# Substitutions in an antibody Fv directed at YoeB

The target was the putative mRNA interferase YoeB from Bacteroidota.

Target sequence: MEVVYKEKALKDLLYWKKSGDLNAQHKISKLVYDIQLHPKTGLGKPEELKYELSGLWSRKIDKKNRLIYEIHKDCIHILSMLGHYSDK

Starting Fv, numbered sequentially along each chain: VH: QVQLQQSGAELAKPGASVNLSCKASGYTFTNYFMHWVKQRPGQGLEWIGYILPALGYTSYNQQFKDKATLTADKSSSTAYMQLSRLTYEDSSVYYCARIPVLTPTFIGPMDVWGTGTTVTVSS VL: DVLMTQIPLSLPVSLGDQASISCRSSQNIDVDDDFTALEWYLQKPGQSPKLLIYKASNRFSGVPDRFSGSGSGTDFTLKISRVEAEDLGVYYCFQNKDDPFTFGSGTKLEIK

Predicted structure:
């Protein structure tokens, strides 16, 4: 499946590339690959989100950060990879 | 069909500037880095730099930092490179090439290249 | 800067020969334990470069299986099991781990 990064996700990706957090960078890379193979199952405790985030999916990067994505017929849209949706 | 259409040949005098364009079609322009590569006649390839059009983010080979300026227009799916203060050393073919945004740990390969633009600096 | 050294600079062959091209980097270009930031490109006469191999050993889509890449760390090899006329041109290795990204000097594959 093709992966499309939305603008926030591209900003987050550049943040991680410049960071010294190699564990998070490696985890994100594995999660993106895993999502392409099986978008609803696998690494990072895949979870379909609810309420105002309904239709979106989450994978765990670490305690503070989640990868948020949307599943389409022929592609995956990655929306963000920095922060946690419940930290409001 | 994915294509990178580069602007036509440029003939310029020493000290002038030229603006090269690379128009993308057949893919999501903002989801790929655009790289620029120099090739002097009969010689090898040199990496100049890249732009991420979605953000306007640029990175340059230090050797070209004061020579090249990279920009992009998202609405026309076109990347640009301005070469300033031209010298005979700038006479070359210049290529644009795209790289997919894949993951933080993997910068993808230059999977599609433009046809090249020849710049000739001559008095 | 990472210096990429290619050997040989010129490789004359007969069609059907096996060919081997070496590339050496001045620094380790492995990215974590999973892959190496090394690519191979072919530039045929009068054409733009085209991708052959990425991650040191992965063939790009549409590249014939007679091409194989190998190596890690600082030593890399591109092999062509049976050279065909369409394989002639200049081969470049390329590293994209460290800024500035750098090409090798090229290896010209030509008929003897």

All structures and outcomes here were computed, so affinities reflect prediction rather than measurement.

## 1. VH T103A

VH T103 hydrogen-bonded to target S29 and lay against S29 and V32. With alanine, predicted affinity was essentially unchanged, and the starting Fv remained the baseline. A103 still touched S29, while neighbouring residues lost contacts and VH F106 gained target L13, K17 and Q25. The hydroxyl appeared dispensable, perhaps because the loop compensated.

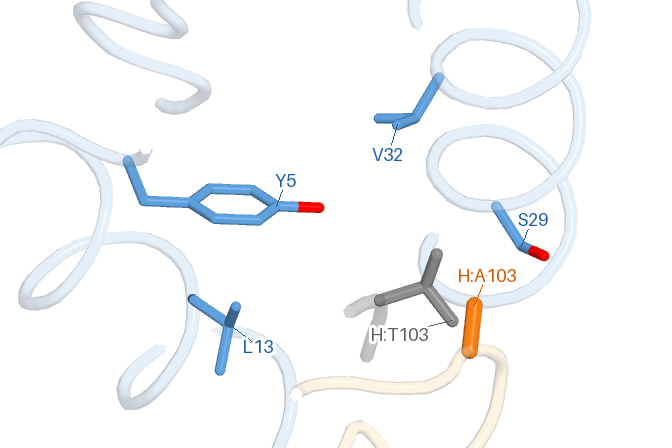
VH T103A near target Y5, L13, S29 and V32, with the old side chain gray, the new one orange and target residues blue. In every panel, a dashed line is a polar contact in that particular model; the description keeps to bonds found in a majority of the models.

## 2. VH L55Q

In CDR-H2, VH L55 rested on target L10, K11 and L14. Glutamine lowered predicted affinity and was discarded. It retained only K11, and VH N31 lost its hydrogen bond to the target Y5 backbone. A polar amide was probably a poor partner for the two helical leucines.

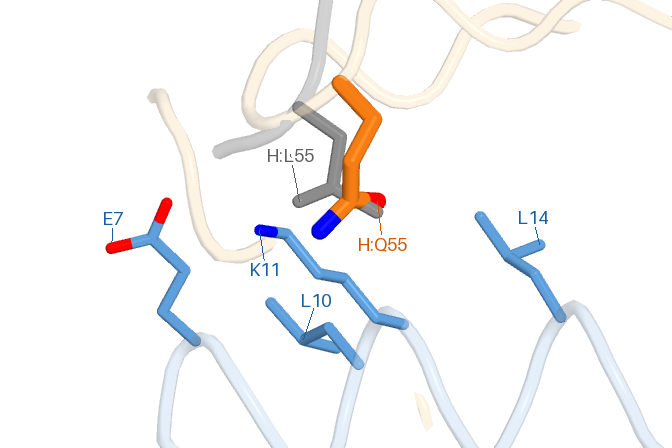
VH L55Q beside target E7, L10, K11 and L14.

## 3. VL D34G

VL D34, in CDR-L1, only grazed target H26. The glycine mutant had similar predicted affinity, so the baseline stood. G34 made no stable target contact, and the bond from VH N31 to the target Y5 backbone disappeared. Neither that bond nor the aspartate seemed essential.

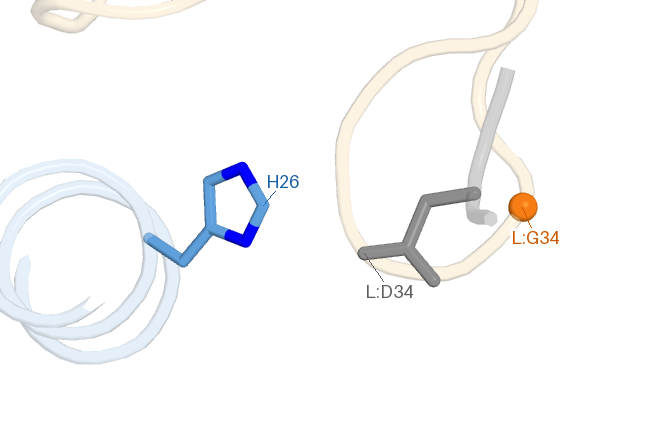
VL D34G beside target H26.

## 4. VH Y57W

VH Y57, in CDR-H2, lay against target L14 and K18. Tryptophan left predicted affinity about level and was not adopted. It kept L14 but lost K18, suggesting that either aromatic ring could supply the useful cover over the leucine.

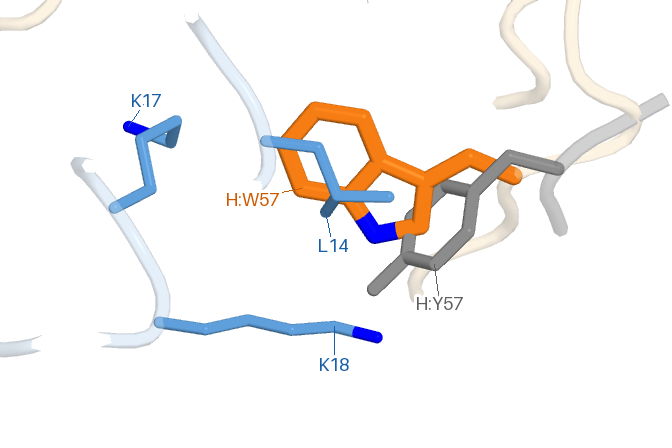
VH Y57W with target L14, K17 and K18.

## 5. VH T105H

In CDR-H3, VH T105 touched target Q25 and S29, hydrogen-bonding to S29 through both backbone and side chain. Predicted affinity hardly moved with histidine, and the baseline was retained. H105 met Q25 and H26, VL D32 gained target L22, and VH T103 lost target V32. New packing may have offset the missing hydrogen bonds.

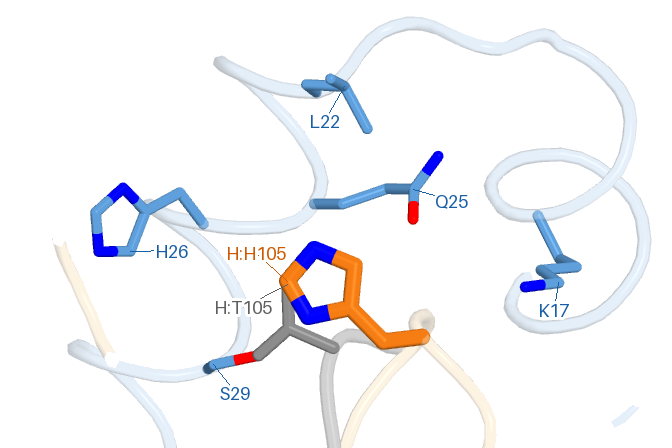
VH T105H among target K17, L22, Q25, H26 and S29.

## 6. VH L102I

VH L102 hydrogen-bonded through its backbone to target Y5. Isoleucine made no appreciable difference to predicted affinity and was not kept. The bond persisted, plausibly because a similar aliphatic side chain left the backbone undisturbed.

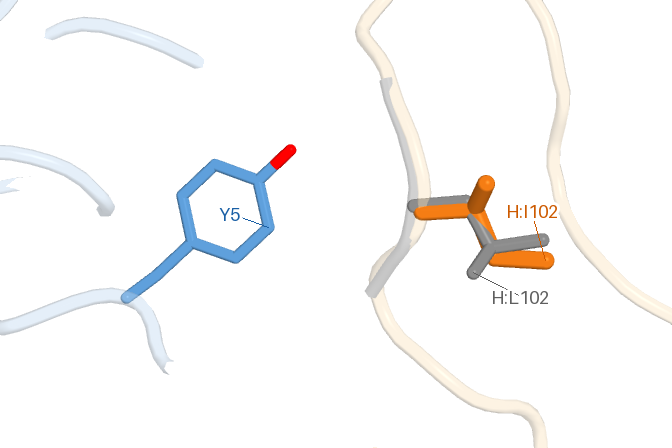
VH L102I beside target Y5.

## 7. VH T103A, P104L and T105P

Three consecutive CDR-H3 residues changed together. VH T103 had contacted target S29 and V32, P104 had met L13, W16, Q25 and I28, and T105 had engaged Q25 and S29. Predicted affinity was higher, and this mutant became the baseline.

VH A103 had no stable contact, L104 lay against target L13, Q25 and I28, and P105 met L22, Q25 and H26. VH T28 gained a hydrogen bond to target E2, while VH F33 and L102 settled against target L14 and Y5, respectively. The hydrogen bonds to S29 and Y5 were lost. A more hydrophobic, reshaped loop may have fitted the helices better, although no single substitution could be credited.

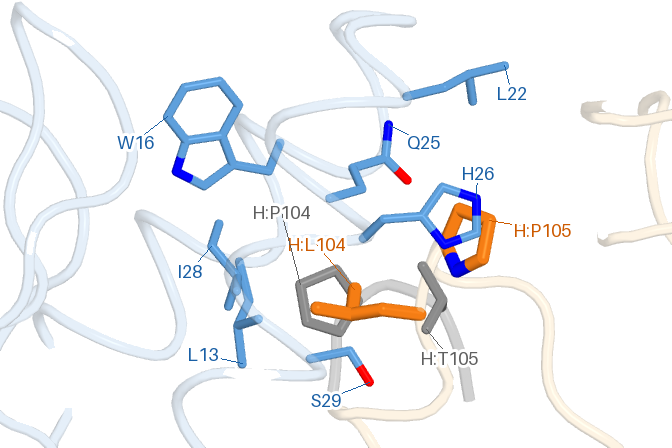
VH P104L and T105P with target L13, W16, L22, Q25, H26, I28 and S29.

## 8. VH N31P, L55M and L104A

VH N31, in CDR-H1, bonded to the target V3 backbone and touched Y5. VH L55 met target E7, L10 and K11, and VH L104 met L13, Q25 and I28. Together the substitutions gave much lower predicted affinity and were rejected. The mutant could not be placed reliably on the target. Proline removed a hydrogen-bonding amide and alanine removed hydrophobic bulk, but the cause could have been any of the three changes.

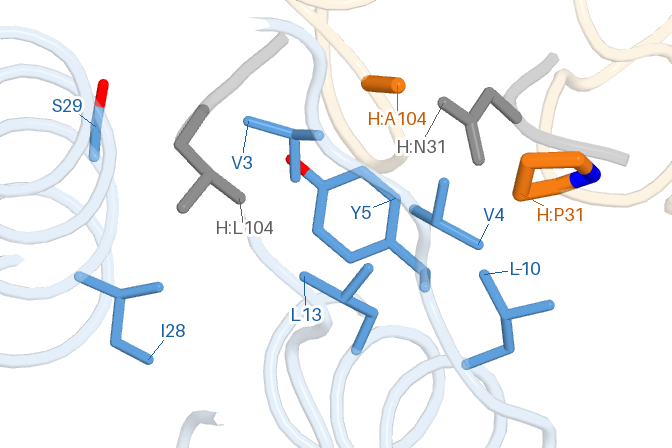
VH L104A and N31P, overlaid on the baseline pose, near target V3, V4, Y5, L10, L13, I28 and S29.

## 9. VH A54G

VH A54, in CDR-H2, brushed target L10. Glycine raised predicted affinity and was carried forward. Its own contact remained marginal, but VH L55 regained target L14, and VH N31 again bonded to the target Y5 backbone. Greater backbone freedom, or the missing methyl group, may have let other residues settle more closely.

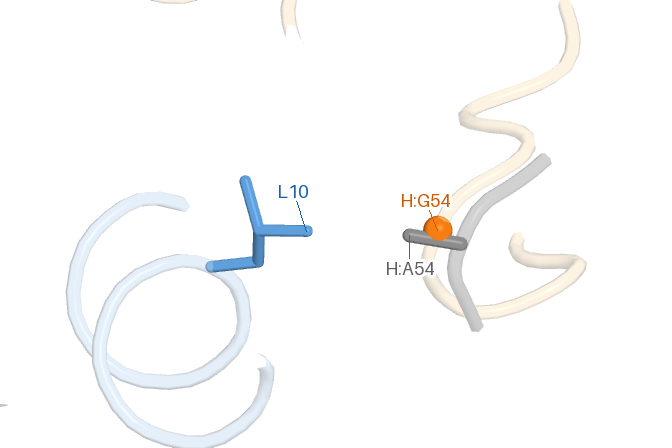
VH A54G beside target L10.

## 10. VH Y50R, L55Y and F106L

VH Y50 skimmed target K17, and VH L55 covered L10, K11 and L14. VH F106 lay among target L13, W16, K17, Q25 and I28, with a backbone hydrogen bond to K17. Predicted affinity fell sharply for this mutant, leaving the baseline in place. No dependable binding geometry emerged. Added charge at 50, crowding at 55 and loss of the ring at 106 were all possible causes.

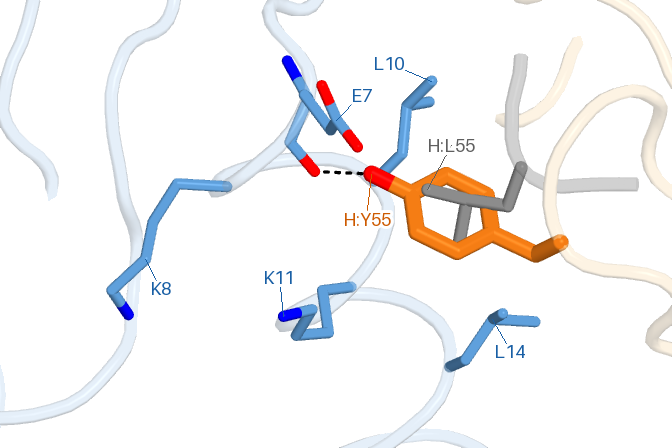
VH L55Y with target E7, K8, L10, K11 and L14.

## 11. VL D33I

VL D33, in CDR-L1, had no persistent contact with the target. With isoleucine, predicted affinity stayed much the same, and the substitution was set aside. I33 also found no partner, consistent with a position outside the interface.

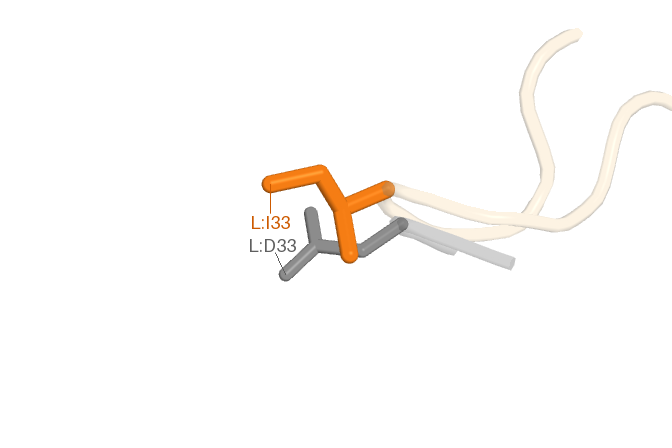
VL D33I, with the baseline overlaid on the mutant's pose and no target residue close enough to draw.

## 12. VH L52N

VH L52, in CDR-H2, leaned on target L14. The asparagine mutant had lower predicted affinity and was dropped. N52 merely grazed target L10, and VH F33 also lost L14. A polar side chain apparently suited this leucine patch poorly, as at position 55.

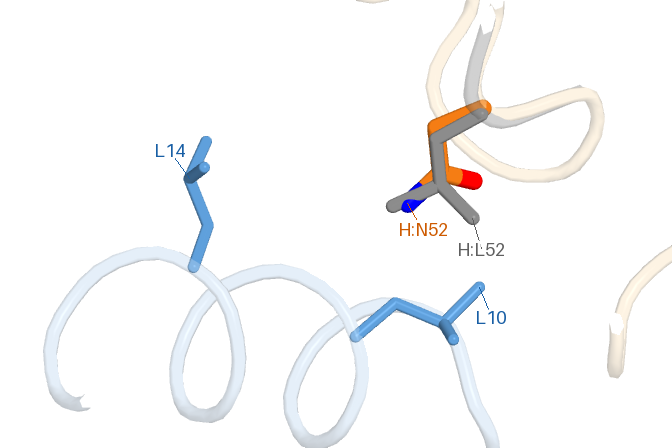
VH L52N near target L10 and L14.

## 13. VH V101I, VH P105T and VL D32S

VH V101 touched target Y5, L10 and L13, and VH P105 met Q25 and H26. VL D32 lay against target H26 and hydrogen-bonded to it. The combination lowered predicted affinity, so the baseline held. VH I101 lost L10, T105 only brushed L22 and Q25, and VL S32 disengaged; VH F33 also lost target L14. Looser packing or the missing H26 bond could have been responsible, but their effects were not separated.

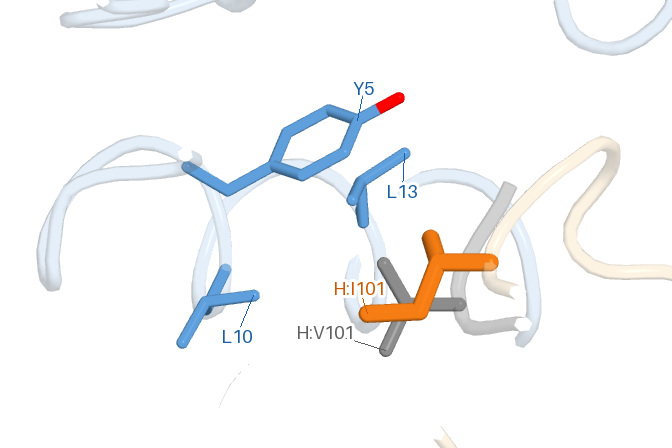
VH V101I with target Y5, L10 and L13.

## 14. VH I99S

VH I99, at the base of CDR-H3, made no lasting target contact. Serine gave much higher predicted affinity and entered the baseline. S99 had no stable contact either, but the pose shifted. VH A103 reached target I28 and S29, and VH N31 gained target V4 while losing its bond to V3. VH F33 and L52 both left target L14. The smaller, polar residue may have repositioned the loop, although the contacts alone did not explain so large a gain.

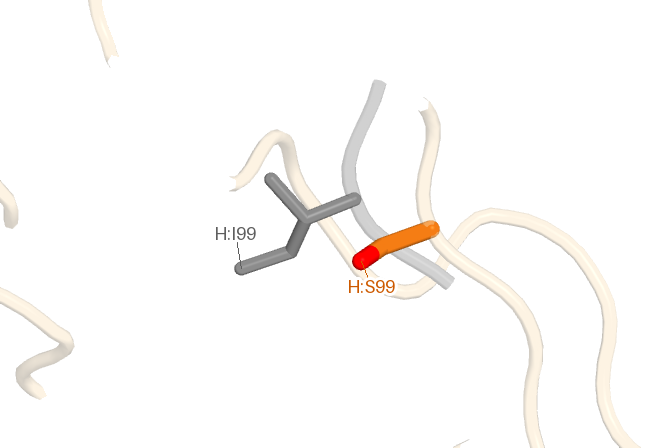
VH I99S, with no target residue near enough to be shown.

## 15. VH L102N

In this baseline, VH L102 only skirted target L13. Predicted affinity was lower with asparagine, and leucine stayed. N102 touched target Y5, VH L52 and L55 gained target L14, and VH V101 gained L13, whereas VH A103 lost S29. These contacts did not readily explain the decline. Given the earlier tolerance of isoleucine, an aliphatic residue here may have supported the loop's shape.

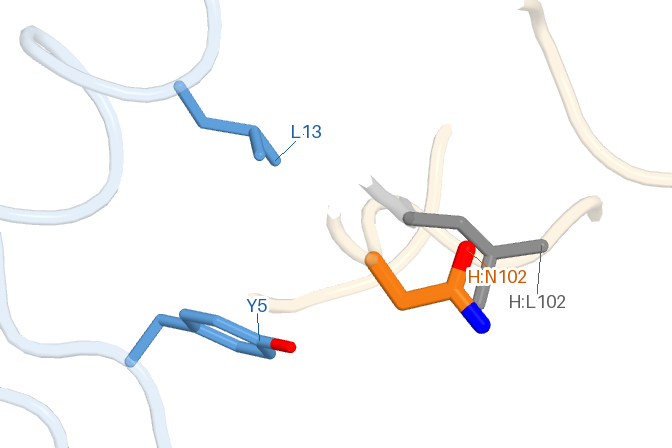
VH L102N near target Y5 and L13.

## 16. VH F106Q

VH F106 lay across target L13, L14 and K17. Substitution with glutamine made predicted affinity far lower, and the baseline was kept. Q106 offered only a backbone hydrogen bond to K17; VH L102 formed another, and VH L55 gained L14. These evidently could not replace a broad nonpolar ring against two leucines and the lysine's aliphatic stem.

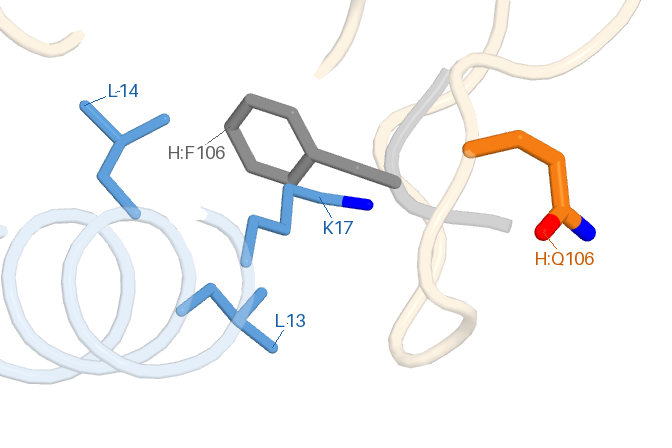
VH F106Q with target L13, L14 and K17.

## The final design and the target's preferences

The best design was mutant 14, carrying VH A54G, I99S, T103A, P104L and T105P with VL unchanged. Its predicted affinity was far higher than that of the starting Fv, and its interface was modelled with confidence.

Final sequence: VH: QVQLQQSGAELAKPGASVNLSCKASGYTFTNYFMHWVKQRPGQGLEWIGYILPGLGYTSYNQQFKDKATLTADKSSSTAYMQLSRLTYEDSSVYYCARSPVLALPFIGPMDVWGTGTTVTVSS VL: DVLMTQIPLSLPVSLGDQASISCRSSQNIDVDDDFTALEWYLQKPGQSPKLLIYKASNRFSGVPDRFSGSGSGTDFTLKISRVEAEDLGVYYCFQNKDDPFTFGSGTKLEIK

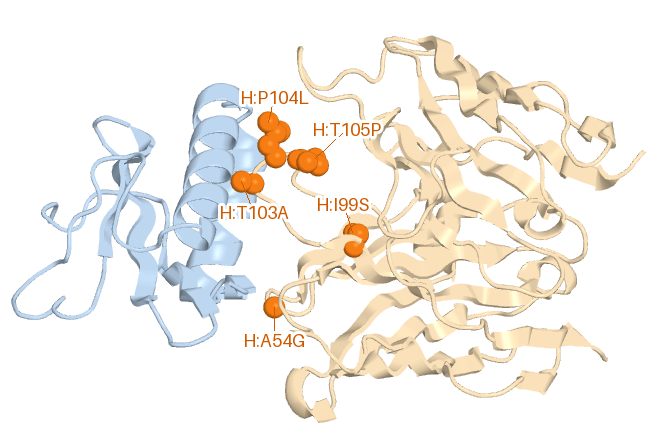
The final complex, with the target pale blue, the binder pale orange and side chains that differ from the start as orange spheres.

The predictions favored nonpolar cover for the target helix bearing L10, L13 and L14. In the final model this came from aliphatic VH L55 and V101 and aromatic VH Y57 and F106; tryptophan had also been tolerated at 57. Along target Q25, H26, I28 and S29, they favored packing by VH A103 and L104, introduced together with P105, over the original loop with its hydrogen-bonding threonines. Polar side chains served the edges, where VH T28 bonded to target E2, VH N31 to the target Y5 backbone, and VL D32 to target H26, although none of these three was substituted alone.

The predictions also favored small residues at two positions with little or no direct contact: glycine at VH 54 and serine at VH 99. They disfavored polar amides in place of VH L52, L55, L102 and especially F106, even where new contacts appeared in exchange.